Target, a transcriptional repressor: MSTTTTGEEPMAQAAARLRTSGMRVTAQRMAMLMAISESAGHLDADALRERAQRVTGSLSLQAAYNVLRALTDAGLVRCTQIPGHPARYETDHHDNHHHFVCRRCGAIRDVECTVGAAPCLEAHLPAEYDIQEAAVTFWGLCPDCRAATPAS

Starting design, a 90-residue minibinder: GLYDFETELEIDDGVRVIARQADGVAELDVEGDGPAALTWKRYSNYYFLRLARKARAERVILRFRHRGRTTTQEIARGEIDAEIEAILSQ

Predicted starting complex, target first:
Amino acid sequence: MSTTTTGEEPMAQAAARLRTSGMRVTAQRMAMLMAISESAGHLDADALRERAQRVTGSLSLQAAYNVLRALTDAGLVRCTQIPGHPARYETDHHDNHHHFVCRRCGAIRDVECTVGAAPCLEAHLPAEYDIQEAAVTFWGLCPDCRAATPAS
Amino acid sequence: GLYDFETELEIDDGVRVIARQADGVAELDVEGDGPAALTWKRYSNYYFLRLARKARAERVILRFRHRGRTTTQEIARGEIDAEIEAILSQ
Repeated sequence: MSTTTTGEEPMAQAAARLRTSGMRVTAQRMAMLMAISESAGHLDADALRERAQRVTGSLSLQAAYNVLRALTDAGLVRCTQIPGHPARYETDHHDNHHHFVCRRCGAIRDVECTVGAAPCLEAHLPAEYDIQEAAVTFWGLCPDCRAATPAS
Repeated sequence: GLYDFETELEIDDGVRVIARQADGVAELDVEGDGPAALTWKRYSNYYFLRLARKARAERVILRFRHRGRTTTQEIARGEIDAEIEAILSQ
């Protein structure tokens, strides 16, 4: 058990998050959590691996995926699937954030939900399907890609 | 003030990490005999040096106890950035 006497220390905070989730504290998991928390955005697995391996000394892509899967399963990290682009990872704040994704470059940003409910509340599926959650992704062109599109 | 913090972290891999800072001196002790200790040494040294830099420590002492040996590295404030760079380029 870690003990902190003043202020929150990043290493102790990350270790506590892993322990509270029932996970063993390993340097690879710590480094990945820190890489995610220090990023400003939604990085893919390879970008996160590159950041983490510079601190741990080595980290294969397979090991990075295994760590990200474990962190996602534990609810510490959220994985956003983007068709045609690598999946993106972020700290899971357990809030109602939605995403905007640029179809051209894969840029992603959070969209705050002002009403607190999923926009699509009805799905047309056979009754034997058990719908448990919905997440909304808005697709379009980011400002940069829109500016690069010829005017018409 | 005079006293900043003292923290001990026990790791399931049989590694202990003890970090403390007082009176302008930041000290990190990493102890463990298995291969995980080497990864923890690199990880802990990196983040502890960043913490010590932010706290404007005058001196950083990094100790590593591994398989009966203790190594000690002392880093002056002006050398902290170079040591962080050295870790990242390994």

The site combines a largely nonpolar helical surface of the target (M11, A15, A27, M30, A31, M34 and V55) with the loop from R24 to T26 and the threonine-rich N-terminal stretch. Target R19, E38 and R54 add charged groups. In the starting design, the binder's first helix sets T39, W40, R42, Y43, Y46, Y47 and R50 against this site, while its first strand and the following loop run past target A15, R19, R24 and V25.

All structures and outcomes here are computed rather than measured, with each design judged at its predicted interface. Each step is made on the current lead and compared with it.

## Step 1: L2P

The replacement L2P, in the binder's N-terminal loop, is favored by the calculation. Neither leucine nor proline keeps a steady contact with the target, and elsewhere binder Y47 stops touching target V55. Proline restricts the backbone, but the contacts do not explain the gain. This variant becomes the current lead.

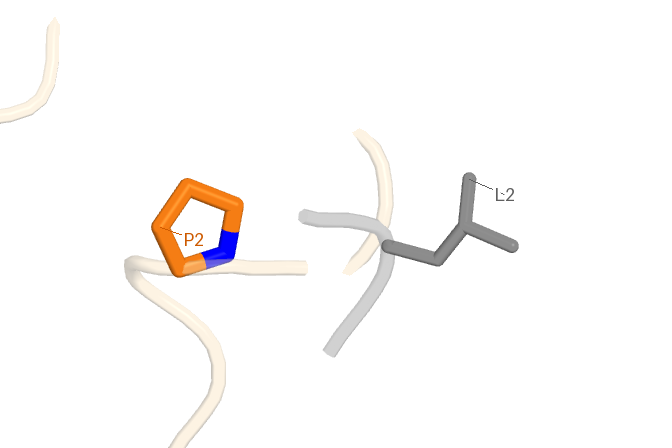
L2P, with the old binder laid onto the new pose, the old side chain in gray and the new in orange; target residues, blue in close-ups, are too distant to appear here. Only one of the repeated predictions is pictured each time, with dashes for its possible hydrogen bonds; a bond that most other predictions lack is treated as absent in the text.

## Step 2: E6S and I11A

With E6S and I11A together in the binder's first strand, the modelled interaction gets stronger. E6 makes main-chain hydrogen bonds with target T4 and T5, which S6 only grazes. I11 rests against target V25, whereas A11 has just a light contact with V25 and R19.

Although both positions lose contact, binder D12 gains a backbone hydrogen bond with target V25, and binder T7 now meets target E9. A smaller residue at 11 may let the neighboring backbone approach the target loop, but neither replacement is tested alone. Both are carried forward.

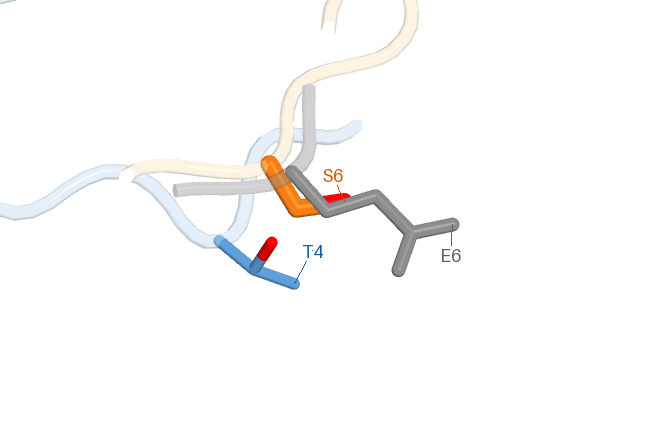
The binder's E6S replacement beside target T4.

## Step 3: T7L and A11Q

The pair T7L and A11Q, also in the first strand, is strongly disfavored. In the current lead, T7 lies against target T5, E9 and A12, and A11 sits at the edge of target R19 and V25. The variant cannot be placed reliably on the target, so its contacts are unknown. Glutamine may be too large for position 11, or leucine may suit the polar surroundings of position 7 poorly. Neither is kept.

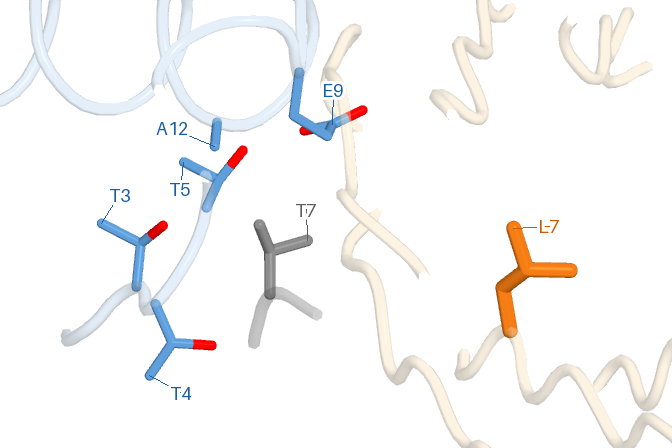
T7L, with the variant laid onto the earlier design's pose, near target T3, T4, T5, E9 and A12.

## Step 4: A11E and W40T

Combining A11E in the strand with W40T in the first helix has a large negative predicted effect. W40 spans target V25, T26, A27 and M30, and A11 lightly contacts target R19 and V25; no dependable arrangement emerges for the variant. Threonine probably cannot cover the surface that the indole ring does, while glutamate adds size and charge beside a nonpolar target residue. Either could account for the loss, and the current lead stays.

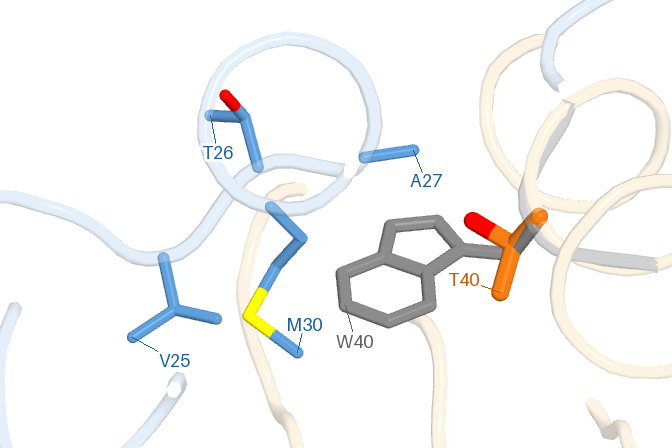
W40T, with the variant superposed on the earlier design's pose, against target V25, T26, A27 and M30.

## Step 5: A86R

A86R, in the binder's second helix, leaves the modelled interaction about the same. Neither alanine nor arginine makes a lasting contact with the target, so the added positive charge appears to have no partner across the interface. A86 is retained.

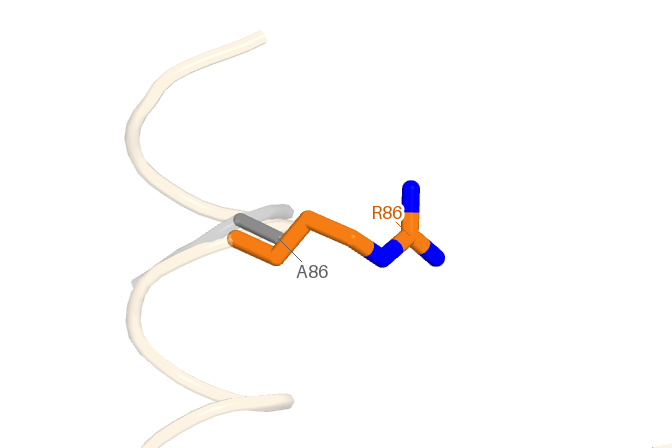
A86R on the binder, with no target residue near enough to be drawn.

## Step 6: T39S and W40F

The modelled interaction gets weaker when the first helix takes T39S and W40F. T39 fits against target A27 and T56, while serine, lacking the methyl group, only brushes these and V55. F40 reaches the same target residues as tryptophan: V25, T26, A27 and M30.

Binder A11 gains contact with target V25, but target V55 loses its backbone hydrogen bond from binder R42 and its contact with binder Y43. Two smaller side chains plausibly fill this part of the site less well, though their shares cannot be separated. Both replacements are dropped.

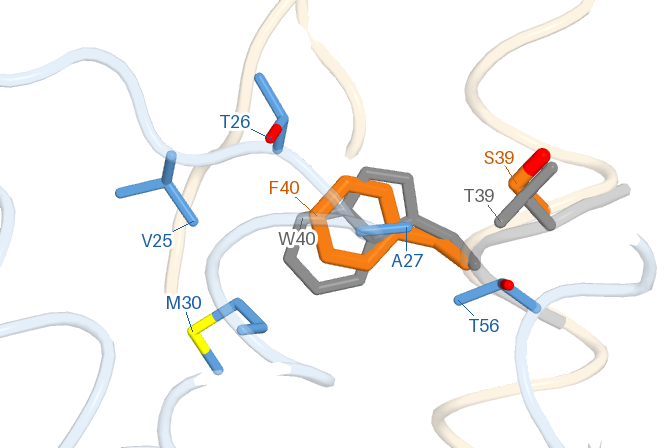
W40F and T39S facing target V25, T26, A27, M30 and T56.

## Step 7: D12L

For D12L, in the loop after the first strand, the predicted effect is neutral. D12 leans on target R24 and hydrogen-bonds to the backbone of target V25. Leucine exchanges these for nonpolar contact with V25. Binder L9 also picks up target M11 and A12, while binder Y43 loses target M34. The new packing may offset the lost polar interactions, and the current lead keeps D12.

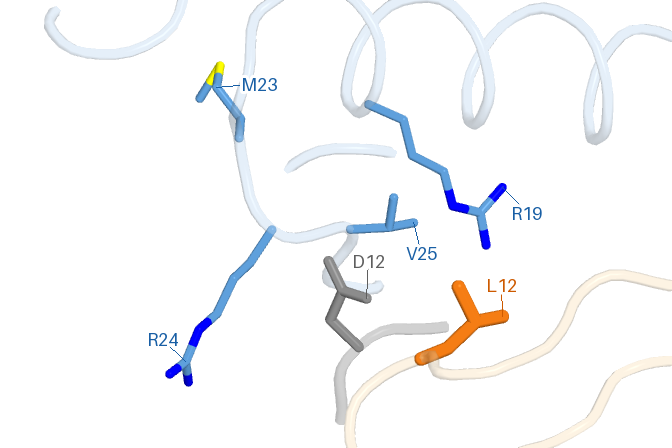
D12L beside target R19, M23, R24 and V25.

## Step 8: T7S and Y43L

The calculation favors T7S in the strand together with Y43L in the first helix. T7 lies against target T5, E9 and A12, whereas S7 only skims T3, E9 and A12. Y43 contacts target M11, M30, A31, M34 and V55; leucine instead sits on A27, A31 and V55, with a main-chain hydrogen bond to V55.

Elsewhere, binder W40 gains target M11, and binder D13 meets target T26 and hydrogen-bonds to the backbone of A27. Binder R42 loses its bond to the backbone of target V55. A compact aliphatic residue at 43 may let the helix and loop settle more closely, although T7S could also contribute. Both enter the current lead.

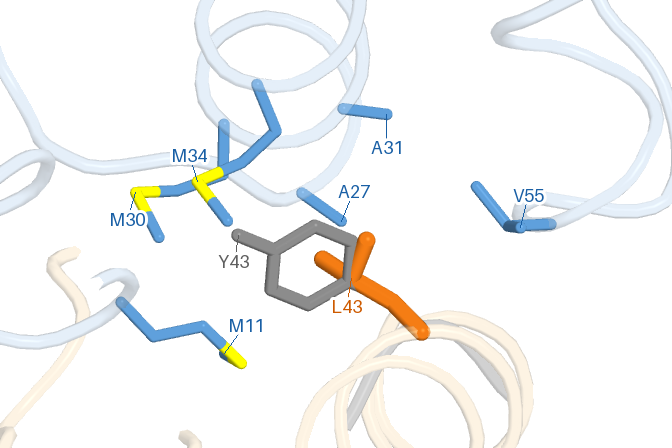
Y43L among target M11, A27, M30, A31, M34 and V55.

## Step 9: S6T and L51A

S6T in the strand and L51A in the first helix make no appreciable difference to the prediction. The faint contacts of S6 with target T4 and T5 do not persist with threonine. L51 rests on target E9 and P10, while alanine hardly reaches P10. This suggests that the leucine's contacts add little, unless the two replacements offset each other. Neither is adopted.

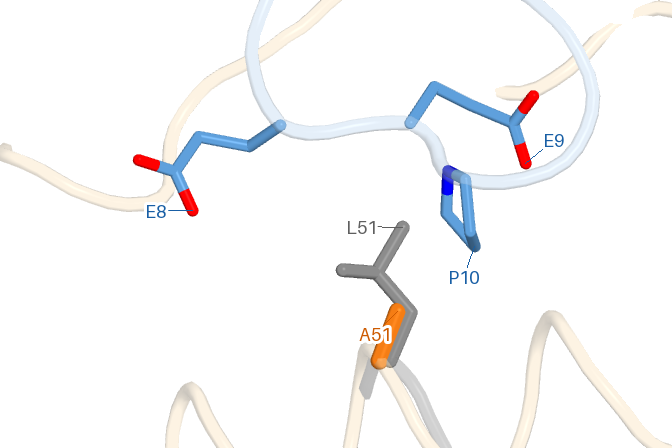
L51A next to target E8, E9 and P10.

## Step 10: R42D

Reversing a charge on the first helix with R42D is neither favored nor disfavored. Arginine lies along target V55, T56 and G57 and hydrogen-bonds to the backbone of target R54; the shorter aspartate just grazes V55. Binder L43 also loses its main-chain bond with target V55, and binder S44 its contact with target M11. The contacts do not explain why these losses cost so little. R42 stays.

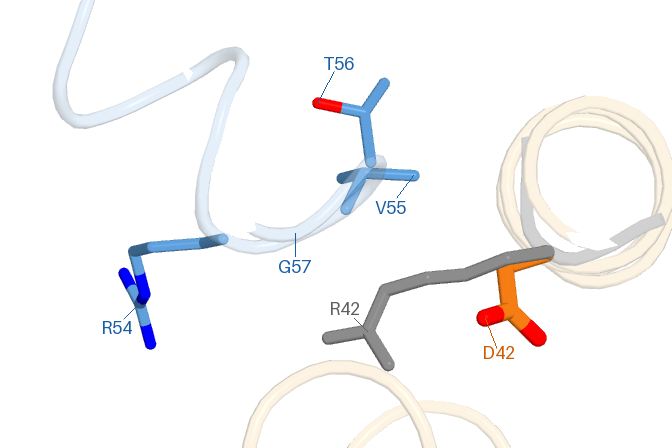
R42D alongside target R54, V55, T56 and G57.

## Step 11: E10D

The predicted effect of E10D, in the first strand, is negligible. Both residues make a backbone hydrogen bond to target R19. A main-chain interaction need not depend on side-chain length, which probably explains why the shorter acid serves equally well. The current lead retains E10.

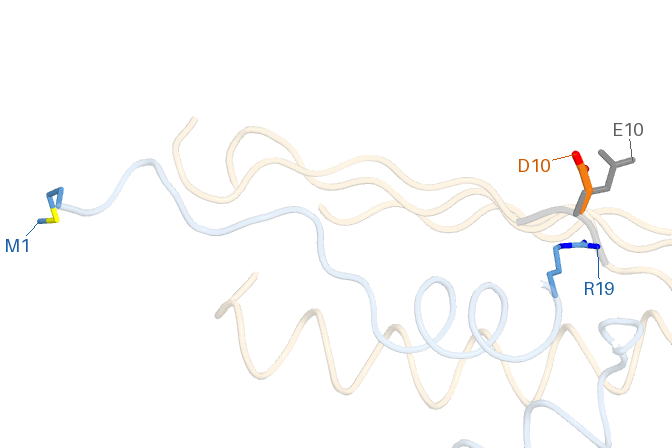
E10D with target M1 and R19.

## Step 12: S6T and D29E

With S6T in the first strand and D29E in the third, the modelled interaction is essentially unchanged. S6 brushes target T4 and T5, and the new threonine has similarly light contact with T3, T4 and T5. Binder position 29 has no steady target partner with either acid. Both changes are conservative and lie outside the close packing, and neither is carried forward.

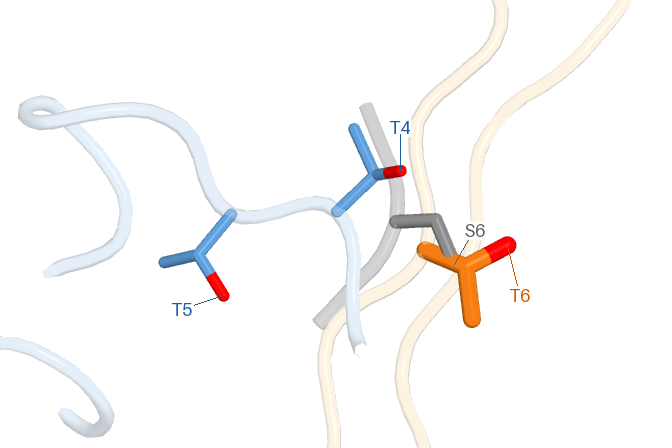
S6T near target T4 and T5.

## Step 13: R42L

R42L, on the first helix, comes out level with the current lead in the calculation. Leucine lacks arginine's hydrogen bond to the backbone of target R54 and only skims V55, T56 and G57. Binder F5 gains contact with target T4, while binder L43 no longer rests on target V55. As with aspartate, the arginine's contacts appear dispensable, but the replacement brings no advantage and is set aside.

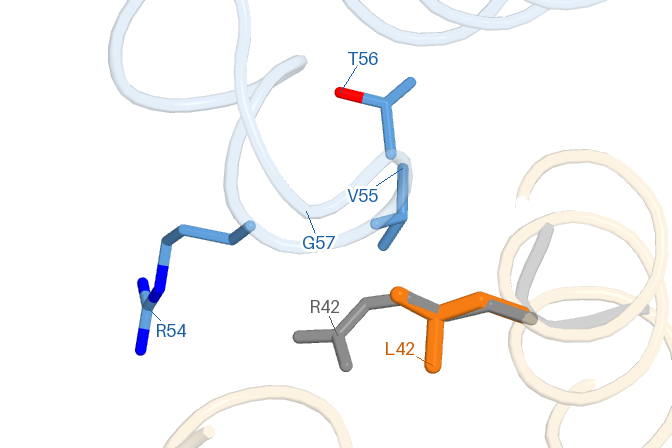
R42L beside target R54, V55, T56 and G57.

## Step 14: S7K and R50N

Pairing S7K in the strand with R50N in the first helix has no clear predicted effect. Lysine, like serine, only lightly touches target E9 and A12. Asparagine gives up the salt bridge between R50 and target E38 and finds no other steady partner. Charge pairs often contribute little when water competes for them, which may apply here. The current lead is unchanged.

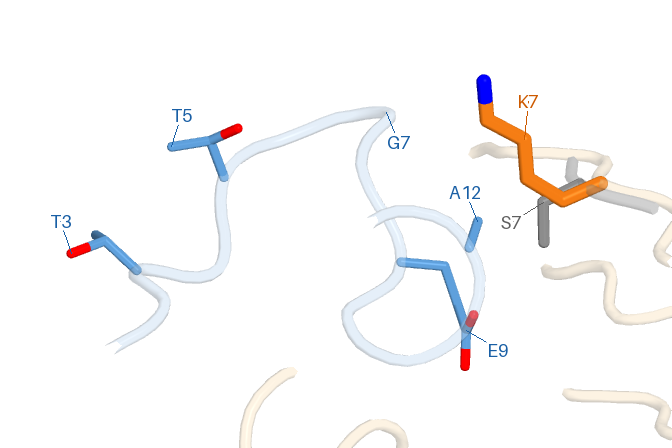
S7K with target T3, T5, G7, E9 and A12.

## Step 15: S7R and E8Y

The modelled interaction holds steady with the adjacent strand replacements S7R and E8Y. Arginine lies against target E9, which serine only grazes, but no salt bridge appears despite the opposite charges. Binder E8 has a marginal contact with target T3 that tyrosine does not maintain. Larger side chains here seem to add little, and neither is kept.

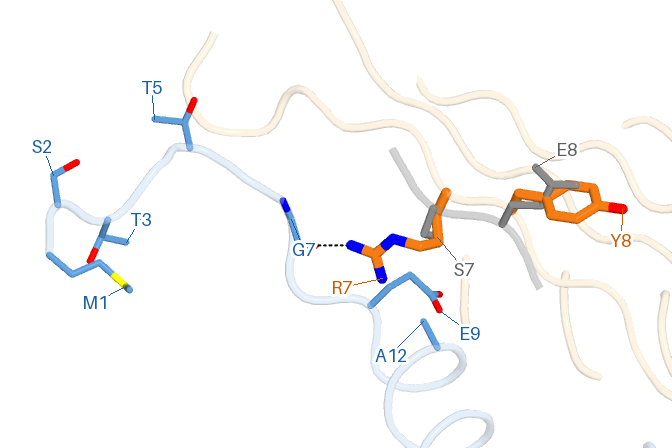
S7R and E8Y near the target's N-terminal residues, including T3, T5, E9 and A12.

## Step 16: R42I

The calculation is indifferent to R42I on the first helix. Isoleucine keeps nonpolar contact with target V55 but lacks arginine's reach to T56 and G57 and its bond to the R54 backbone. Basic, acidic and aliphatic residues all fare alike at binder position 42, suggesting little chemical preference there. The current lead keeps arginine.

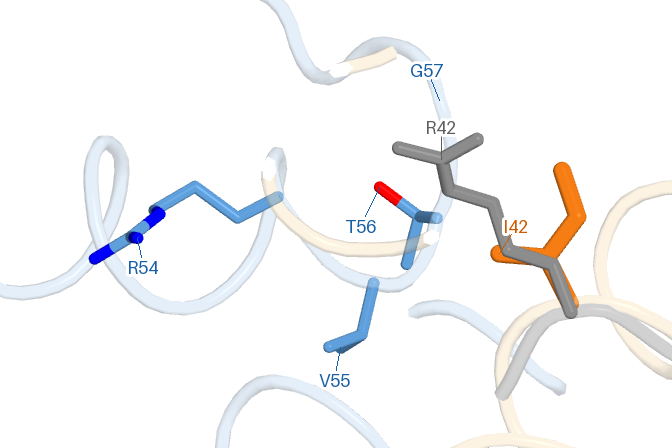
R42I facing target R54, V55, T56 and G57.

## Step 17: L9K and D13T

The predicted effect of L9K in the strand with D13T in the following loop is negative. L9 sits against target A15, whereas lysine only brushes A12, A15 and R19. D13 contacts target T26 and bonds to the backbone of A27, while threonine merely grazes target R24.

Binder L43 gains target M30, but binder D12 loses its packing and backbone bond with target R24 and its main-chain bond with V25. Lysine may be poorly suited to a nonpolar spot near positively charged target R19, and threonine may not replace aspartate as a hydrogen-bond acceptor. The two effects are not separated, and both replacements are dropped.

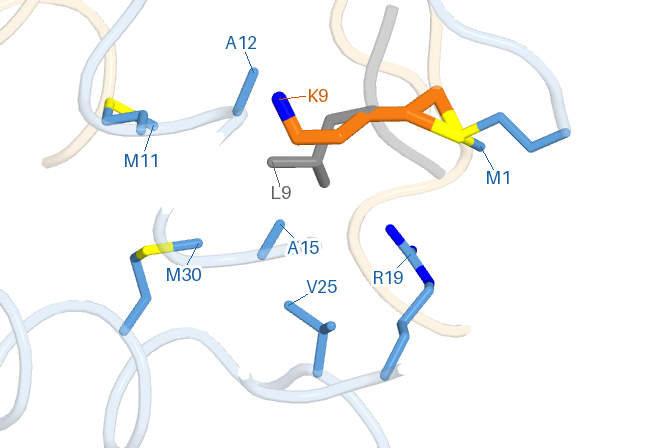
L9K among target M11, A12, A15, R19, V25 and M30.

## The final design and what the target wants

The best design overall is the lead from step 8, carrying L2P, E6S, T7S, I11A and Y43L. Its modelled interaction is far stronger than that of the starting design, and its interface is predicted with confidence.

Final sequence: GPYDFSSELEADDGVRVIARQADGVAELDVEGDGPAALTWKRLSNYYFLRLARKARAERVILRFRHRGRTTTQEIARGEIDAEIEAILSQ

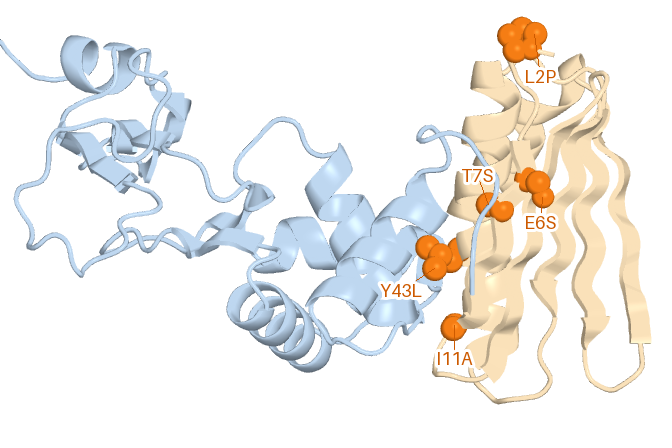
The whole final complex, with the target in pale blue, the binder in pale orange and the side chains that differ from the start as orange spheres.

The predictions favor a binder helix that covers the target's nonpolar surface with well-matched side chains. A large aromatic at binder position 40 spans target M11, V25, T26, A27 and M30. Beside it, threonine at 39 meets target A27 and T56, and a compact leucine at 43 fits target A27, A31 and V55. Binder Y46 and Y47 extend this surface, though neither is varied.

Along the binder's strand and loop, the favored combination is a nonpolar L9 against target A15, a small residue at 11, and hydrogen bonds from D12 and D13 to the target around R24 to A27. Leucine is also tolerated at 12. Proline is favored at binder position 2 without a steady contact of its own, and serines at 6 and 7 each belong to a favored pair. Position 42 accepts varied chemistry, and the salt bridge from binder R50 appears optional.

The changes to avoid, each seen only as part of a pair, are shrinking binder T39 or W40, putting a long polar side chain at 11, and combining a positive charge at 9 with the loss of aspartate at 13.